# Side-chain replacements in a minibinder against a cyanobacterial Trp-rich protein

The target is a TIGR02450 family Trp-rich protein from Cyanophyceae: MARKQKFPHLVGSKWTACQKIDGWRHFQVVNRKNKGNWVFAEIVAACDPEVRLWINAKLLKDQEIWAAGWQSLQEQELSRV

The starting design is a minibinder of 79 residues: GEEEEEEEERRMLASMYRFRMQALKKAKRLREALAQAESEEEKRYIRALLKLYERIARDQQRQMQEFMKEEEEEEEEED

The predicted pose of the binder on its target:
Amino acid sequence: MARKQKFPHLVGSKWTACQKIDGWRHFQVVNRKNKGNWVFAEIVAACDPEVRLWINAKLLKDQEIWAAGWQSLQEQELSRV
Amino acid sequence: GEEEEEEEERRMLASMYRFRMQALKKAKRLREALAQAESEEEKRYIRALLKLYERIARDQQRQMQEFMKEEEEEEEEED
Repeated sequence: MARKQKFPHLVGSKWTACQKIDGWRHFQVVNRKNKGNWVFAEIVAACDPEVRLWINAKLLKDQEIWAAGWQSLQEQELSRV
Repeated sequence: GEEEEEEEERRMLASMYRFRMQALKKAKRLREALAQAESEEEKRYIRALLKLYERIARDQQRQMQEFMKEEEEEEEEED
């Protein structure tokens, strides 16, 4: 039996990228789209609404790339280095 | 309508492609920097970043394939 990915509370969630994306690290999910068995999330930079991208929501669970919440650069570096 | 949905999905795919290309470009620059690194500490740092960007690029390629595969199947549900 195929199981679809489920992401309660995805829209509105906040994420910090471990490496800048188009110059920004702080993103928020503003939209989602279910396609087949996958959920895709649209994330937008907190300070620049024109910086946005679509990503399979499962990739936000990769803690080597994303941290939950908007972390400061110093907090993120201390937790990684 | 359907035409707007198709255009939105093309924009979604283009967004994924652009970000994959950015990750590959960073990986290429890191490989060049690794070849010129002088200390083991510097090499270790560059290798860690290189692994990260290569992982990002592979994940982005996979998500693009998942996106295209599922849309193609849904559009041709009954051939």

The site centres on target strands bearing the hydrophobic residues Trp38, Phe40, Leu53, Trp54 and Ile55, together with Asn56. Around them lie the basic Lys33 and Lys35 and loops carrying Gln19, Ile21 and the acidic Asp22, Asp62 and Glu64. The binder meets this surface with two helices. All structures and binding effects here are computed, and only experiments could confirm them. Each variant is built on and compared with the current lead, initially the starting design.

## Leucine 49 to alanine and arginine 55 to leucine

On binder helix 2, Leu49 rests against target Gln19, while Arg55 forms salt bridges with target Asp62 and Glu64. Replacing both is predicted to diminish binding sharply. The variant has no reliably modelled pose, but a leucine cannot pair with the acidic loop, and alanine probably gives up packing.

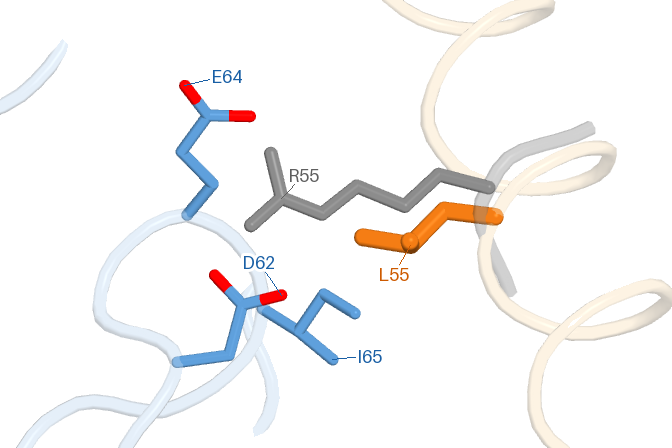
Arginine 55 to leucine, overlaid on the earlier pose, with the old side chain gray, the new one orange and target Asp62, Glu64 and Ile65 blue. The close-ups each come from a single predicted structure, whose polar contacts are dashed; the text counts only contacts that most of the models share.

## Phenylalanine 19 to leucine and glutamate 66 to lysine

Phe19, on binder helix 1, contacts target Ile21 and Leu53. Glu66, on helix 2, touches target Trp38, hydrogen-bonds to Asn56 and pairs with Lys58. The variant is inferior by the score, and its placement is uncertain. Either the lost aromatic surface or a positive charge facing target Lys58 could be responsible.

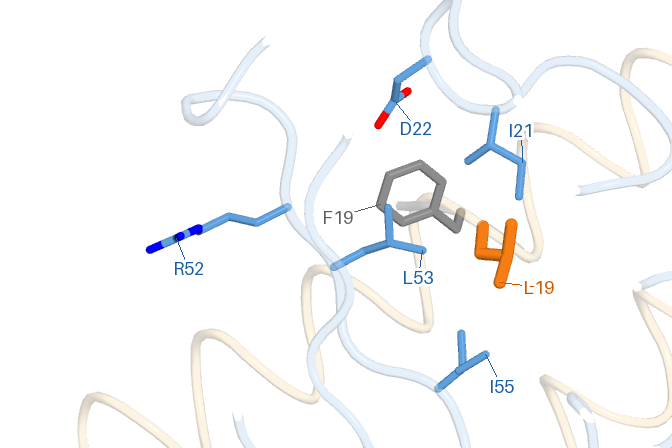
Phenylalanine 19 to leucine, with target Ile21, Leu53 and Ile55.

## Glutamate 54 to glutamine and glutamine 63 to glycine

On binder helix 2, Glu54 makes no lasting contact, whereas Gln63 lies against target Ile55 and hydrogen-bonds to the Asn56 backbone. These replacements are predicted to boost binding, and both enter the current lead.

Gln54 stays free, and Gly63 only grazes target Trp38, Phe40 and Asn56. Nearby, binder Gln60 gains a hydrogen bond to the target Trp54 backbone, binder Asp59 gains a backbone hydrogen bond to target Asn56, and binder Leu52 meets target Glu64. The salt bridge from binder Glu71 to target Lys35 disappears. Glycine usually destabilises helices, but here removing a side chain may let the helix settle against the strand.

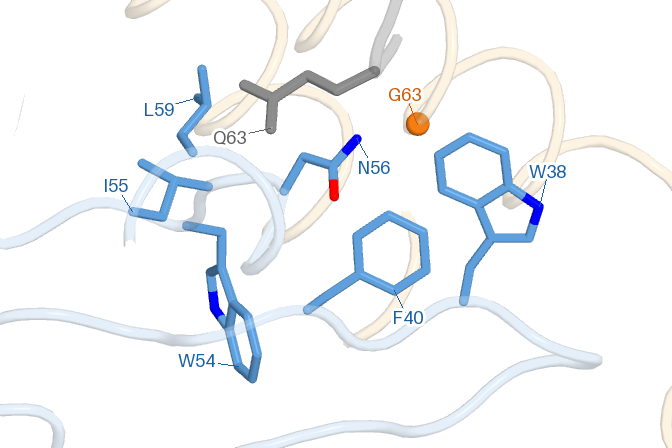
Glutamine 63 to glycine, with target Trp38, Phe40, Ile55 and Asn56.

## Phenylalanine 19 to leucine and leucine 49 to alanine

Binder Phe19 now sits against target Ile21, Leu53 and Ile55, and binder Leu49 brushes target Gln19. By the score, shrinking both gives a far inferior design. No dependable pose emerges, perhaps because both helices lose hydrophobic surface at once.

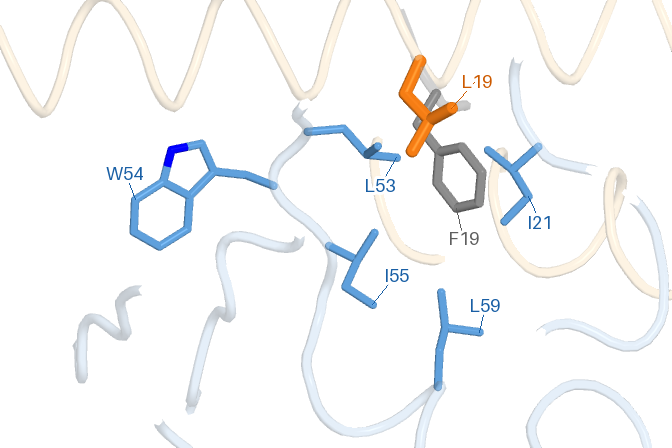
Phenylalanine 19 to leucine, with target Ile21, Leu53, Trp54 and Ile55.

## Serine 15 to glutamate and glutamate 73 to alanine

Ser15, on binder helix 1, touches target Trp54 and hydrogen-bonds to its backbone; Glu73, on helix 2, has no regular partner. The pair of replacements is predicted to diminish binding. Glu15 still touches Trp54 but loses the hydrogen bond and approaches target Glu42, while binder Gln60 loses its packing against target Ile55. Since Ala73 remains unengaged, the missing bond and charge repulsion are the likelier causes.

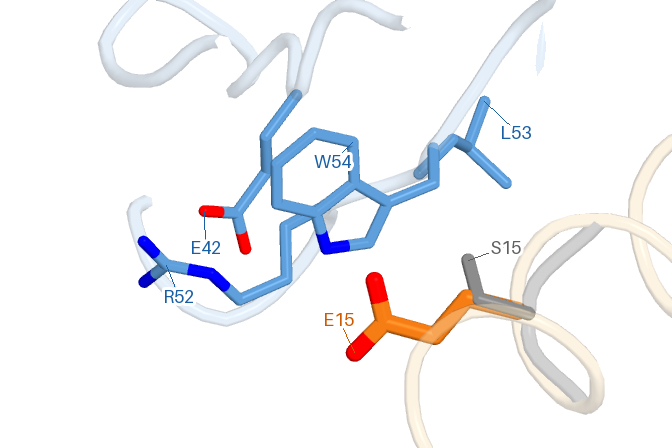
Serine 15 to glutamate, with target Glu42 and Trp54.

## Methionine 16 to isoleucine and phenylalanine 19 to alanine

On binder helix 1, Met16 lies against target Phe40 and Trp54, a turn away from Phe19 on its aliphatic patch. This variant is far inferior by the score and cannot be placed with confidence. Alanine probably leaves the patch uncovered, and branched isoleucine may fit the aromatic rings less readily than flexible methionine.

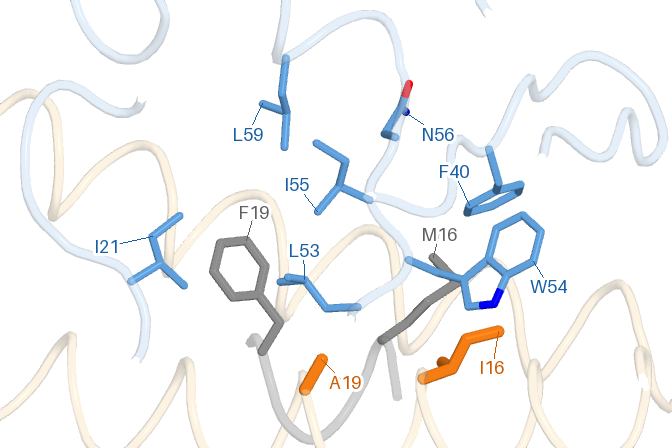
Phenylalanine 19 to alanine and methionine 16 to isoleucine, with target Ile21, Phe40, Leu53 and Trp54.

## Alanine 48 to arginine and lysine 51 to arginine

Neither Ala48 nor Lys51, on binder helix 2, consistently touches the target. Predicted binding is essentially unchanged, and the current lead stands. Neither arginine finds a stable partner, which probably explains the indifference.

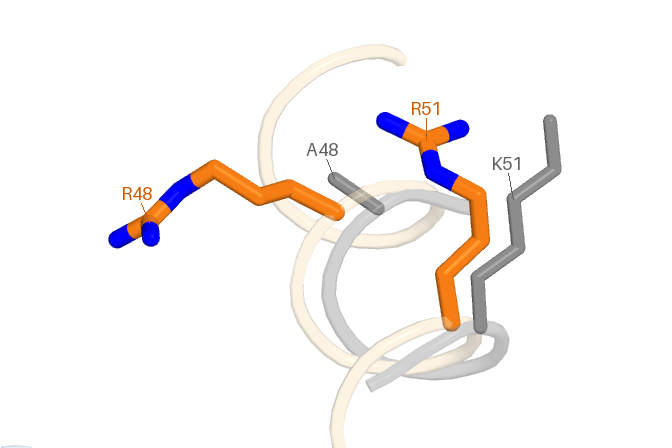
Alanine 48 to arginine and lysine 51 to arginine, with no target residue near enough to draw.

## Serine 15 to tyrosine and glutamine 60 to threonine

Binder Ser15 and Gln60 both hydrogen-bond to the target Trp54 backbone; Gln60 also bonds to the backbone of target Asn56 and contacts Ile55. Their replacement is predicted to diminish binding greatly, leaving no trustworthy pose. Tyrosine may be too bulky so near the strand, and threonine too short to reach it.

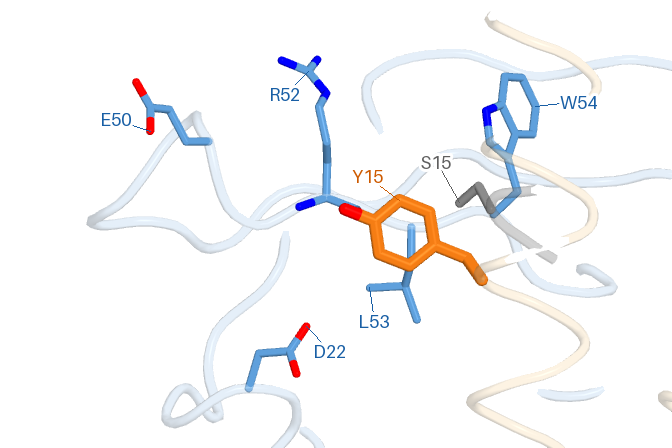
Serine 15 to tyrosine, with target Arg52, Leu53 and Trp54.

## Methionine 12 to glutamate and phenylalanine 19 to isoleucine

Met12, on binder helix 1, contacts target Lys33 and Trp54, while Phe19 covers target Ile21, Leu53 and Ile55. The result is far inferior by the score, with the binding geometry unresolved. Burying a carboxylate beside Trp54 could be costly, and isoleucine may lack the reach of a phenyl ring.

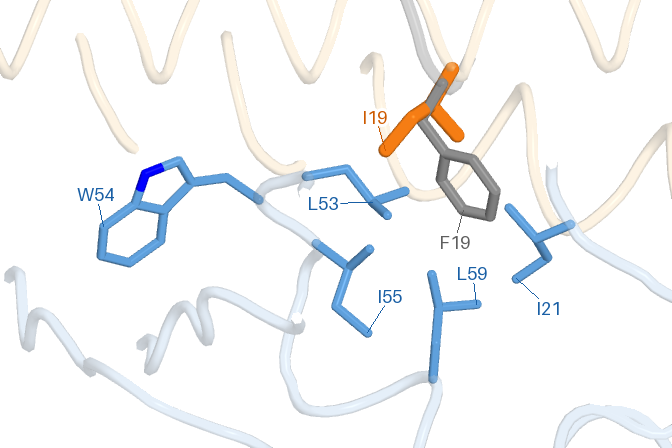
Phenylalanine 19 to isoleucine, overlaid on the earlier pose, with target Ile21, Leu53 and Ile55.

## Methionine 16 to phenylalanine and glutamine 60 to proline

Binder Met16 rests on target Phe40 and Trp54, and binder Gln60 bonds to the target backbone. Together the replacements are predicted to diminish binding severely. No convincing complex is modelled. Proline cannot make glutamine's side-chain hydrogen bonds and probably distorts helix 2, while phenylalanine may crowd the target's rings.

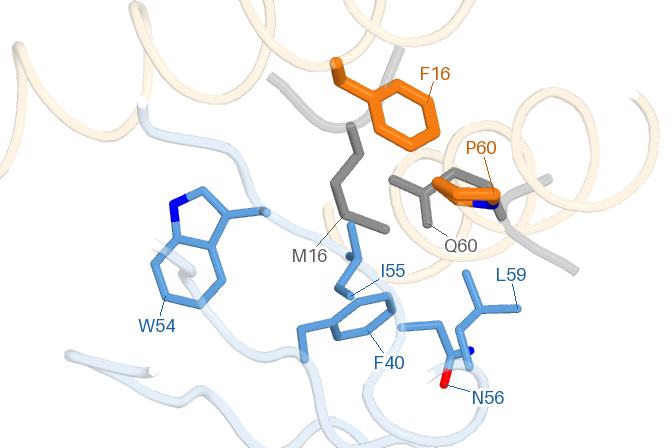
Glutamine 60 to proline and methionine 16 to phenylalanine, with target Phe40, Trp54, Ile55 and Asn56.

## Glutamine 22 to lysine and leucine 49 to alanine

Gln22, on binder helix 1, hydrogen-bonds to target Asp22, and binder Leu49 lightly touches target Gln19. By the score this variant is far inferior, and its pose is unreliable. Lysine should suit an aspartate, so suspicion falls on Ala49, shared with two earlier, far inferior variants. Leu49's slight contact does not explain so large a loss; it might also support the binder's fold.

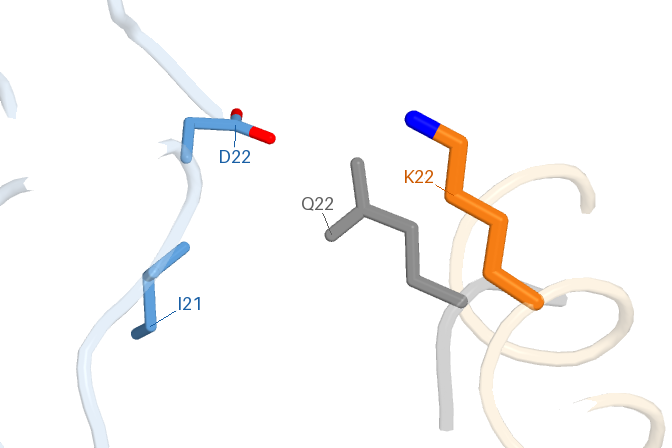
Glutamine 22 to lysine, overlaid on the earlier pose, with target Ile21 and Asp22.

## Glutamine 60 to leucine and glutamate 73 to alanine

Binder Gln60 engages the target strand from Trp54 to Asn56, whereas binder Glu73 lies outside the interface. The changes are predicted to diminish binding substantially. Leu60 merely skims Trp54, without the backbone hydrogen bonds, and Ala73 has no steady partner. Because leucine is close to glutamine in size, the amide appears to be what matters.

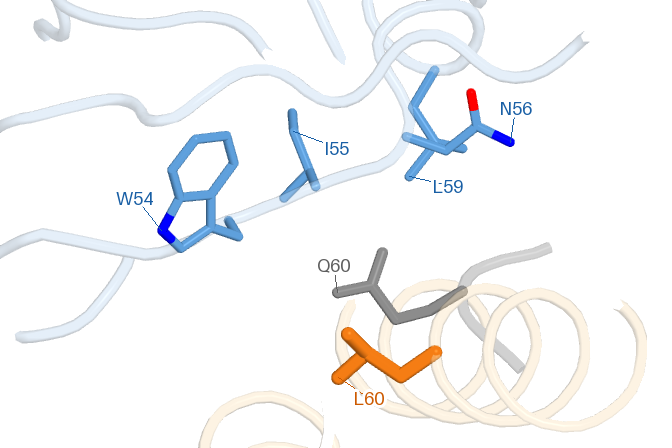
Glutamine 60 to leucine, with target Trp54, Ile55, Asn56 and Leu59.

## Leucine 52 to isoleucine and aspartate 59 to glycine

On binder helix 2, Leu52 contacts target Glu64 and Ile65, while Asp59 touches target Leu59 and makes a backbone hydrogen bond to Asn56. Superior by the score, this variant becomes the current lead.

Ile52 makes only glancing contact with target Gln19, Glu64 and Ile65, and Gly59 keeps the backbone bond. Binder Arg55 now leans on target Glu64, and binder Gln60 on target Leu59. Removing the aspartate may make room and ease repulsion from target Asp62, its neighbour in the starting design, although isoleucine could also contribute.

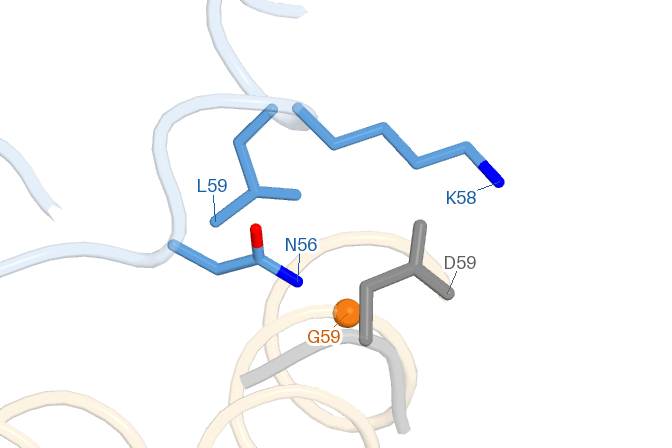
Aspartate 59 to glycine, with target Asn56, Lys58 and Leu59.

## Methionine 12 to serine and arginine 62 to leucine

Binder Met12 spans target Lys33 and Trp54; Arg62, on binder helix 2, lies against target Trp38 near the like-charged Lys58. Replacing them is predicted to diminish binding. Ser12 retains only the Trp54 contact, while Leu62 keeps Trp38 and adds a backbone hydrogen bond to target Asn56. Binder Phe67 loses its backbone bond to target Lys35. These losses apparently outweigh the new bond and any relief of repulsion.

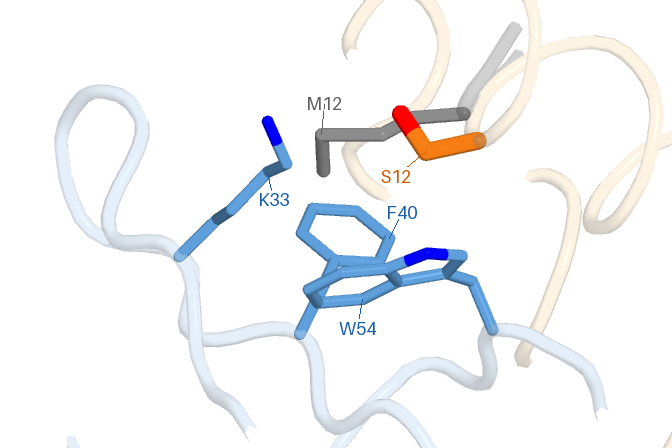
Methionine 12 to serine, with target Lys33, Phe40 and Trp54.

## Glutamate 70 to tryptophan and glutamate 76 to asparagine

In the current lead, neither Glu70 on helix 2 nor Glu76 in the following loop holds a target contact. The variant is comparable by the score and is not retained. Trp70 reaches target Lys35 and Gly36, Asn76 stays free, and binder Met16 meets target Asn56, but binder Phe67 loses its backbone bond to Lys35. The gains and the loss may cancel.

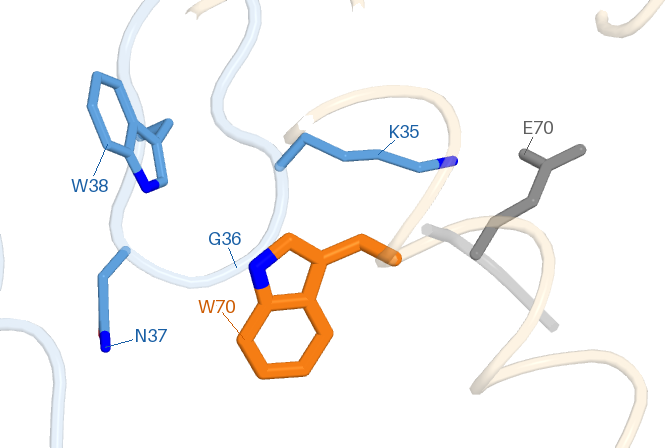
Glutamate 70 to tryptophan, with target Lys35, Gly36, Asn37 and Trp38.

## Glutamine 22 to lysine and alanine 48 to arginine

Binder Gln22 now only brushes target Asp22, and binder Ala48 has no stable partner. This combination is predicted to boost binding and is carried forward.

Lys22 forms a salt bridge with Asp22, while Arg48 sits near the like-charged target Arg80. Along helix 1, binder Glu9, Met12 and Met16 gain packing against target Lys33, Phe40 and Asn56, respectively. The salt bridge is the likelier cause, since Arg48 previously appeared in a neutral variant. The earlier loss with Lys22 may therefore reflect its partner Ala49, although the current lead has also changed since then.

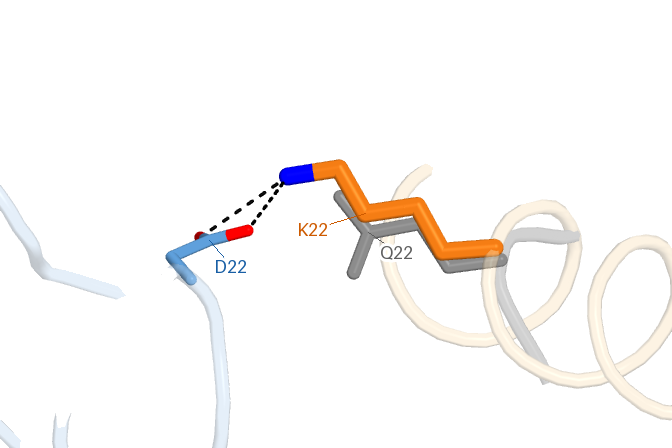
Glutamine 22 to lysine, with target Asp22.

## The resulting design and the target's preferences

The best design overall has this sequence: GEEEEEEEERRMLASMYRFRMKALKKAKRLREALAQAESEEEKRYIRRLLKIYQRIARGQQRGMQEFMKEEEEEEEEED

It is far superior to the start by the score. It carries glutamine 22 to lysine, alanine 48 to arginine, leucine 52 to isoleucine, glutamate 54 to glutamine, aspartate 59 to glycine and glutamine 63 to glycine, and its interface is predicted with confidence.

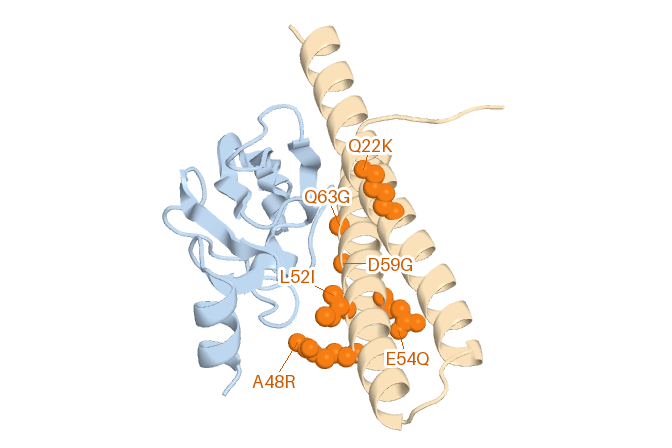
The whole final complex, with the target pale blue, the binder pale orange and side chains that differ from the start as orange spheres.

Because every variant pairs two replacements, preferences at single positions remain inferences. The predictions favor a binder that covers the target's hydrophobic strands, with flexible methionines at positions 12 and 16 over target Phe40 and Trp54, and an aromatic ring at 19 over Ile21, Leu53 and Ile55. They also favor hydrogen bonds to the target backbone from a small serine at binder position 15 and a glutamine at 60, with glycines at 59 and 63 apparently allowing close approach.

At the rim, the favored design matches charges: binder Lys22 with target Asp22, binder Arg55 with target Asp62, and binder Glu5 and Glu9 with target Lys33. The predictions argue against shrinking binder Phe19 or Leu49, placing acids at 12 or 15, adding bulk at 15 or 16, and removing the amide at 60.